# Side-chain swaps in a minibinder for a phage tail assembly chaperone

The starting design was an 87-residue minibinder that laid two helices against the phage tail assembly chaperone protein (TAC) from Chryseobacterium.

Target sequence: MNHTVLTFNEVQYKAKFGLTVIGQTIKDLNTDLTSFFNEFANNAPLVAPVLIFNSLKKGNPEVEFTLEQVEDMIDEDGGLASPQLKKFLEGFTASIKVDVEPGKQKKAPVKKK

Starting design: SRRLVELYRLLNQFYDSMERFLDKLERAVDAEAAAVAAMGGGAAGAAGAASVRHKREYIRELRAVVRKEKRETQEYLRRAEEELRRQ

Binder helix 1 set L10, F14 and M18 against a hydrophobic surface that included target L33, F37, F40, L89 and I96. Helix 2 ran from the target loop at L80 and A81, past K86 and E90, to the loop carrying K97 and P102. All structures and changes in binding described here were computed, not measured. Each mutant was compared with its template, the best design up to that point.

## 1. F to M at position 14

Binder F14 sat among target F37, F40, F92, T93 and I96. The swap to methionine weakened predicted affinity and was dropped. The mutant could not be placed reliably, but a flexible chain probably replaced the broad ring poorly among these aromatic neighbors.

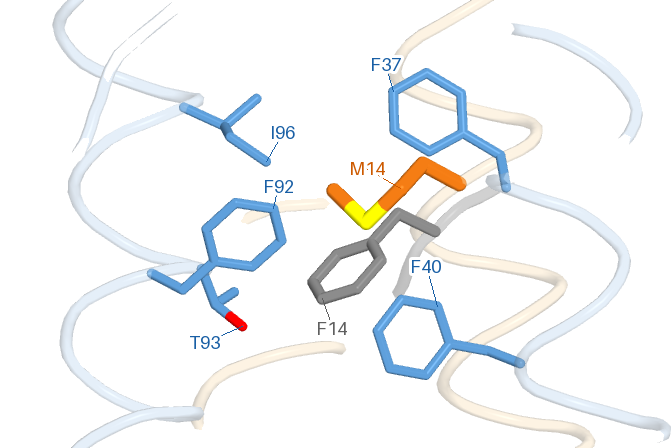
F (gray) to M (orange) at position 14, with target F37, F40, F92, T93 and I96 in blue. The close-ups each come from a single predicted structure, whose polar contacts are dashed; some don't hold up in repeat predictions, and the text doesn't count them.

## 2. S to T at position 17

Binder S17 hydrogen-bonded to the backbone of target N38, F40 and A41. In the threonine mutant, the modelled hold on the target was weaker, so serine stayed. The binding geometry was uncertain, though an extra methyl group may have been hard to fit so near the target backbone.

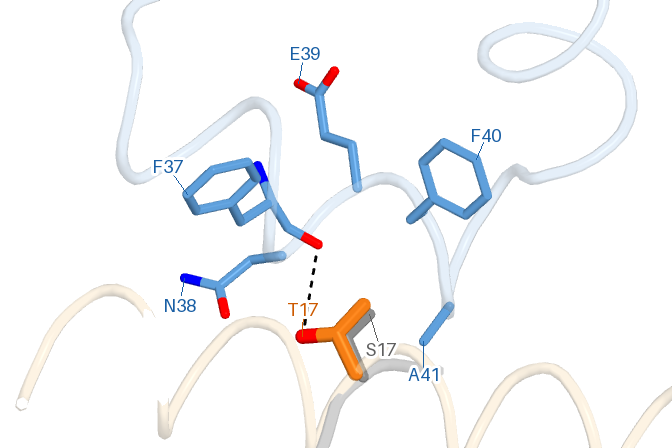
S to T at position 17, with target F37 through A41.

## 3. K to R at position 24

Binder K24 rested on target A41. The arginine mutant was predicted to bind about as strongly as the template and was not kept. Arginine hydrogen-bonded to target N42 and the A41 backbone, perhaps gaining little over bonds to water.

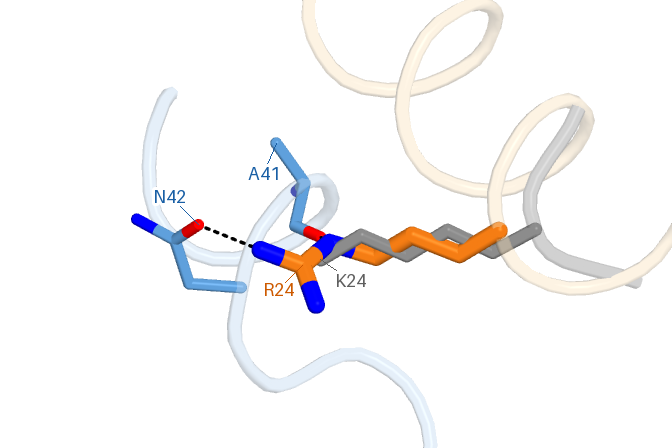
K to R at position 24, with target A41 and N42.

## 4. F to I at position 14

Isoleucine replaced the binder ring that met target F37, F40, F92, T93 and I96. Next to the template, this mutant was predicted to bind far worse and was discarded. No dependable pose emerged. Together with the methionine result, this suggested that the site needed the ring's size and shape as well as hydrophobicity.

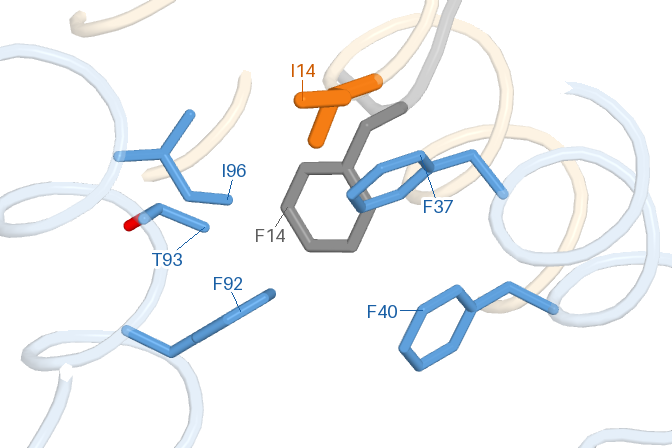
F to I at position 14, with target F37, F40, F92, T93 and I96.

## 5. L to V at position 11

Binder L11 touched target I96, K97 and V98, where a helix gave way to a loop. The swap to valine greatly strengthened predicted binding, and this mutant became the template. V11 retained target I96 and V98, while binder L4 gained contact with target V100. The shorter side chain may have let the loop settle closer.

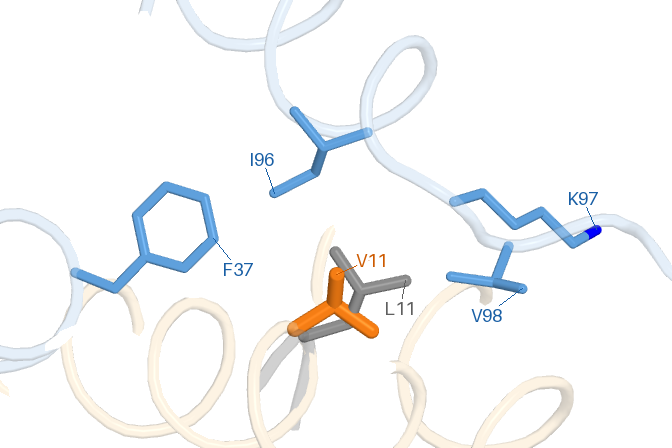
L to V at position 11, with target I96, K97 and V98.

## 6. L to W at position 10

Binder L10 lay against target L33 and F37. Tryptophan lowered the computed affinity, so leucine remained. W10 touched only target L33, and binder Q13 lost its hydrogen bond to target N38, suggesting that the bulky ring disturbed the local fit.

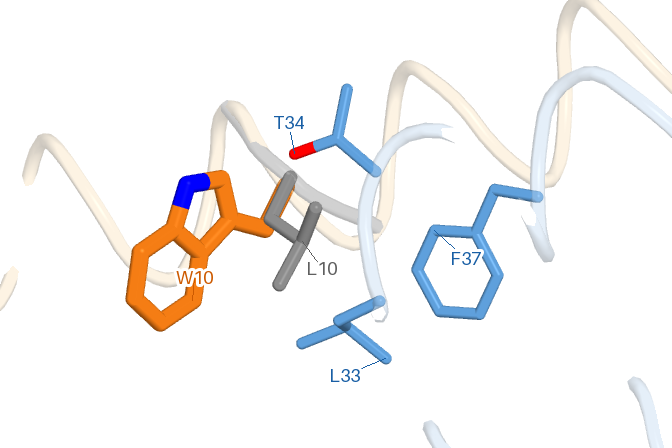
L to W at position 10, with target L33, T34 and F37.

## 7. L to Y at position 25

In the template, binder L25 only grazed target L80. With tyrosine there, the predicted hold was stronger, and the swap was carried forward. Y25 packed against target L80 and hydrogen-bonded to its backbone. Its longer reach and hydroxyl probably suited a loop offering both a nonpolar side chain and accessible backbone.

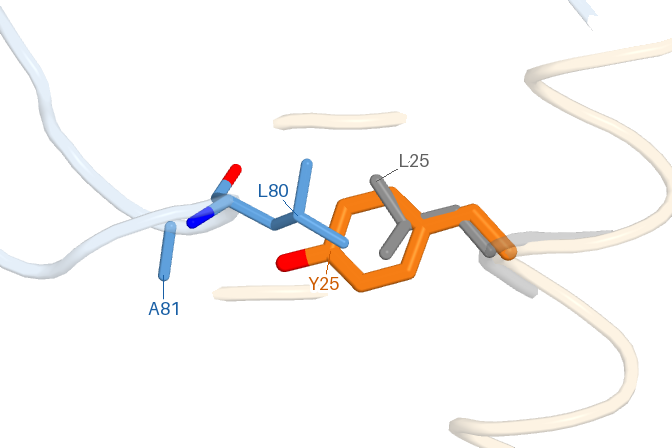
L to Y at position 25, with target L80 and A81.

## 8. F to S at position 21

Binder F21 covered target A41, A44 and L80. The serine mutant was predicted to bind far more weakly than the template and was set aside. S21 hydrogen-bonded to target N42 and the A41 backbone, while binder L4, Q13 and F14 lost contacts and Y15 gained some. The new bonds apparently could not repay the lost nonpolar packing.

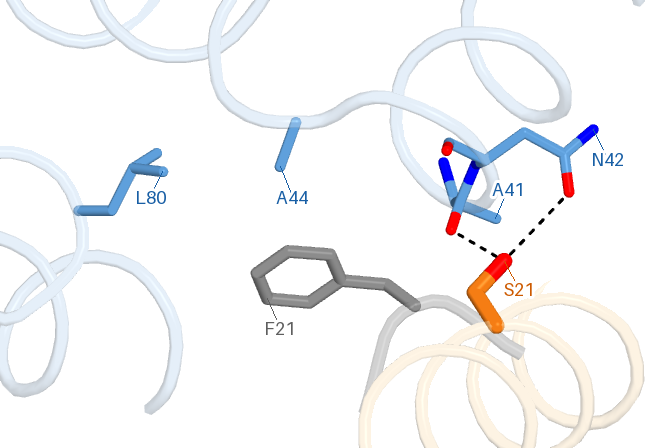
F to S at position 21, with target A41, N42, A44 and L80.

## 9. Y to L at position 76

Binder Y76, on helix 2, lay along target V100, E101 and P102. Compared with the template, the leucine mutant was expected to bind about equally well, and tyrosine stayed. L76 reached only target E101, and binder Y8 and R79 also lost loop contacts, which therefore seemed to contribute little.

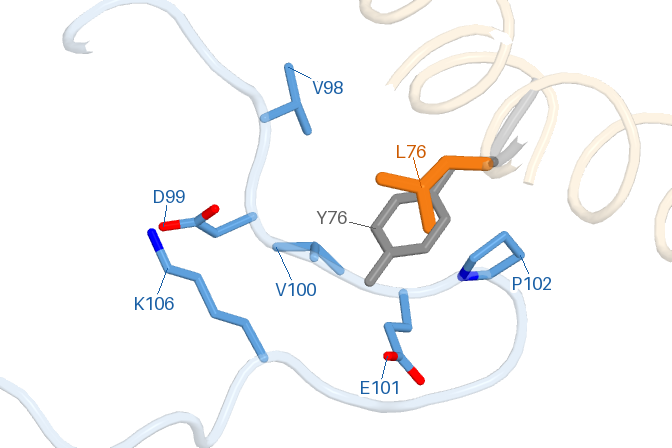
Y to L at position 76, with target V100, E101 and P102.

## 10. Y to Q at position 15

Binder Y15 leaned on target T93. The swap to glutamine weakened modelled binding and was rejected. Q15 found no lasting partner, binder V65 lost target T93, and binder L4 and Y76 lost target V100. The ring may have supported packing beyond its own contact.

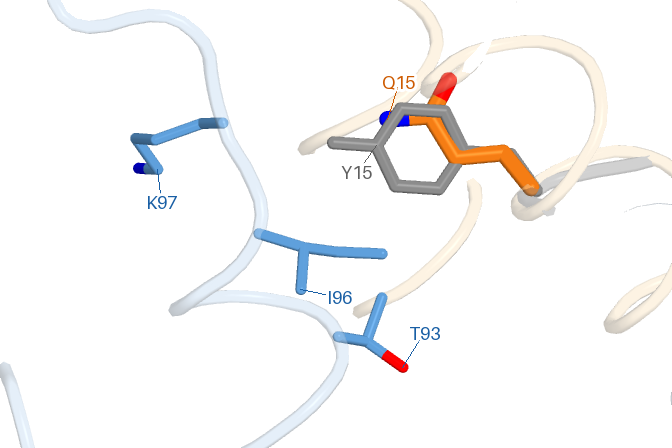
Y to Q at position 15, with target T93, I96 and K97.

## 11. E to Q at position 69

Binder E69 touched target T93 and A94 and formed a salt bridge with K97. Glutamine reduced predicted affinity, so glutamate was retained. Q69 merely brushed those residues. Because the two side chains were similar in size, the missing negative charge was the likely cause.

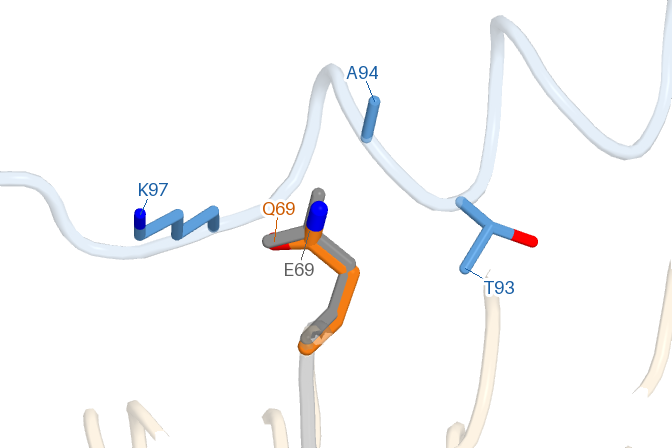
E to Q at position 69, with target T93, A94 and K97.

## 12. V to Y at position 65

Binder V65 faced the target helix at E90 and T93. In the tyrosine mutant, the computed hold was far weaker, and valine stayed. Y65 kept both partners and hydrogen-bonded to the target E90 backbone, but binder L62 and E69 lost packing. The large ring may have wedged the helices apart.

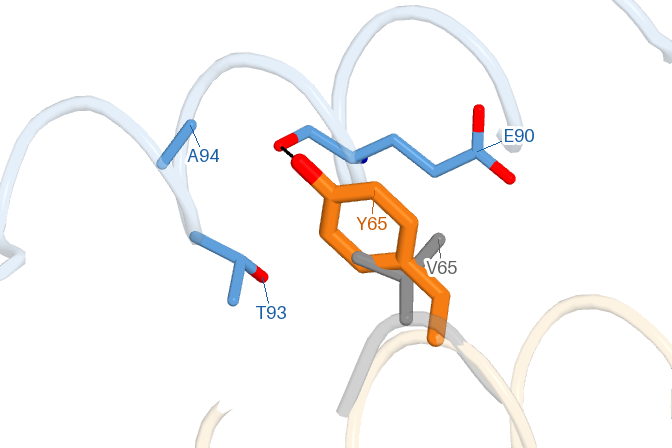
V to Y at position 65, with target E90, T93 and A94.

## 13. Y to W at position 58

Binder Y58 contacted target A81 and K86 and hydrogen-bonded to the L80 backbone. The tryptophan mutant was predicted to bind more strongly than the template and replaced it. W58 spread over target L80, A81, L85 and K86 and hydrogen-bonded to the backbone of A81 and S82. The broader ring probably filled this site better, although binder E61 lost its packing against target K86.

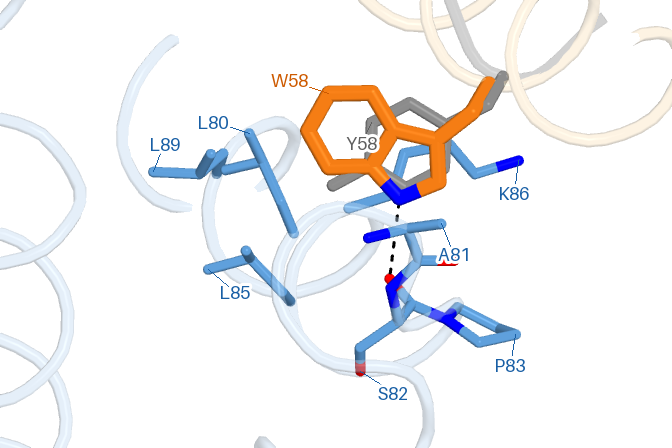
Y to W at position 58, with target L80, A81, S82, L85 and K86.

## 14. W to S at position 58

Serine replaced the binder tryptophan that spanned target L80, A81, L85 and K86. Next to the template, this mutant was predicted to bind far worse, so W58 remained. Its placement was too uncertain to assign contacts, but the order of tryptophan, tyrosine and serine suggested a need for broad aromatic surface.

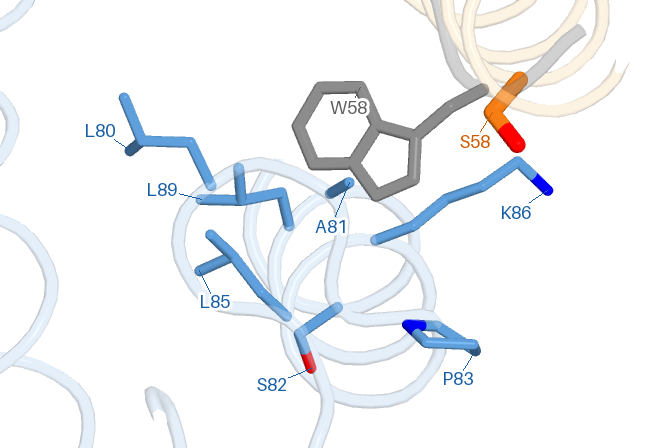
W to S at position 58, with target L80, A81, S82, L85 and K86.

## 15. Y to A at position 8

Binder Y8 met target V98 and P102 and hydrogen-bonded to the V100 backbone. The swap to alanine left predicted binding essentially unchanged and was not adopted. A8 kept only target V98, while contacts elsewhere were both gained and lost. Either the ring added little, or gains such as binder L4 meeting target Q105 compensated.

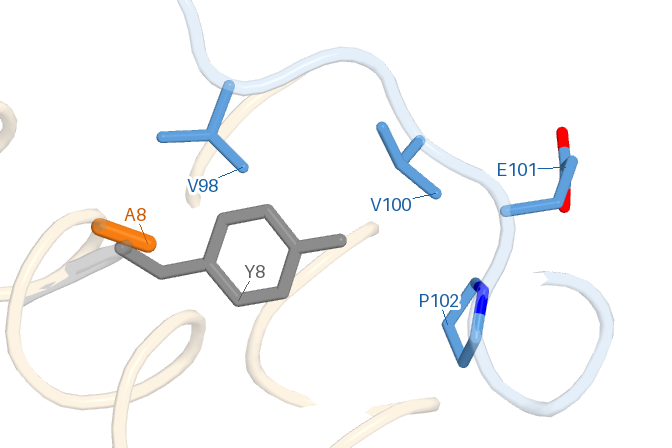
Y to A at position 8, with target V98, V100 and P102.

## 16. Y to D at position 25

Binder Y25 held target L80 through packing and a backbone hydrogen bond. Aspartate sharply weakened predicted affinity, and tyrosine was kept. D25 made no persistent contact, and binder Q13 and K24 lost hydrogen bonds to target N38 and N42, respectively. A short, charged side chain presumably could neither reach nor complement the target leucine.

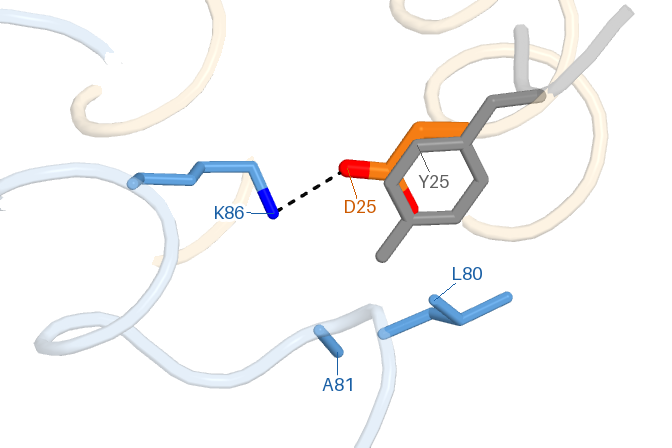
Y to D at position 25, with target L80, A81 and K86.

## The final design and the target's preferences

The best design combined L to V at position 11, L to Y at position 25 and Y to W at position 58. It was predicted to bind far better than the start, and its interface was modelled with confidence.

Final design: SRRLVELYRLVNQFYDSMERFLDKYERAVDAEAAAVAAMGGGAAGAAGAASVRHKREWIRELRAVVRKEKRETQEYLRRAEEELRRQ

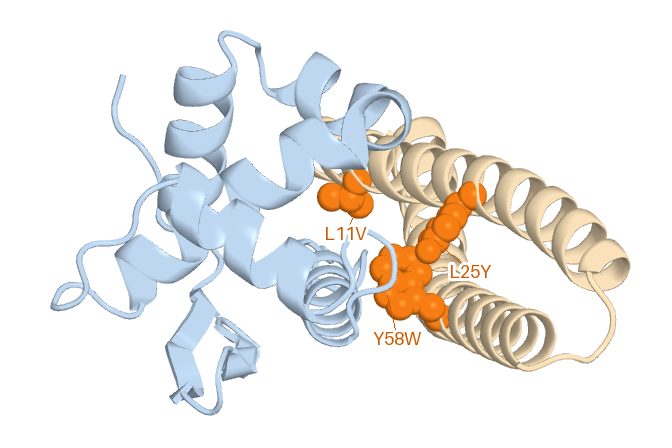
The final complex, with the target pale blue, the binder pale orange and side chains differing from the start as orange spheres.

On binder helix 1, the predictions favored aromatic side chains: F14 in the target's phenylalanine cluster, Y15 against target T93, and F21 over target A44 and L80. Around the target's L80 loop, they favored large rings able to hydrogen-bond to backbone, namely binder Y25 and W58. Smaller side chains were preferred at binder L10, V11, S17 and V65, as was a negative charge at binder position 69, opposite target K97.

Binder positions 8, 24 and 76 tolerated the swaps tried. The changes to avoid, according to the predictions, were removing a ring at binder positions 14, 15, 21, 25 or 58, adding bulk at 10, 11, 17 or 65, and neutralizing E69.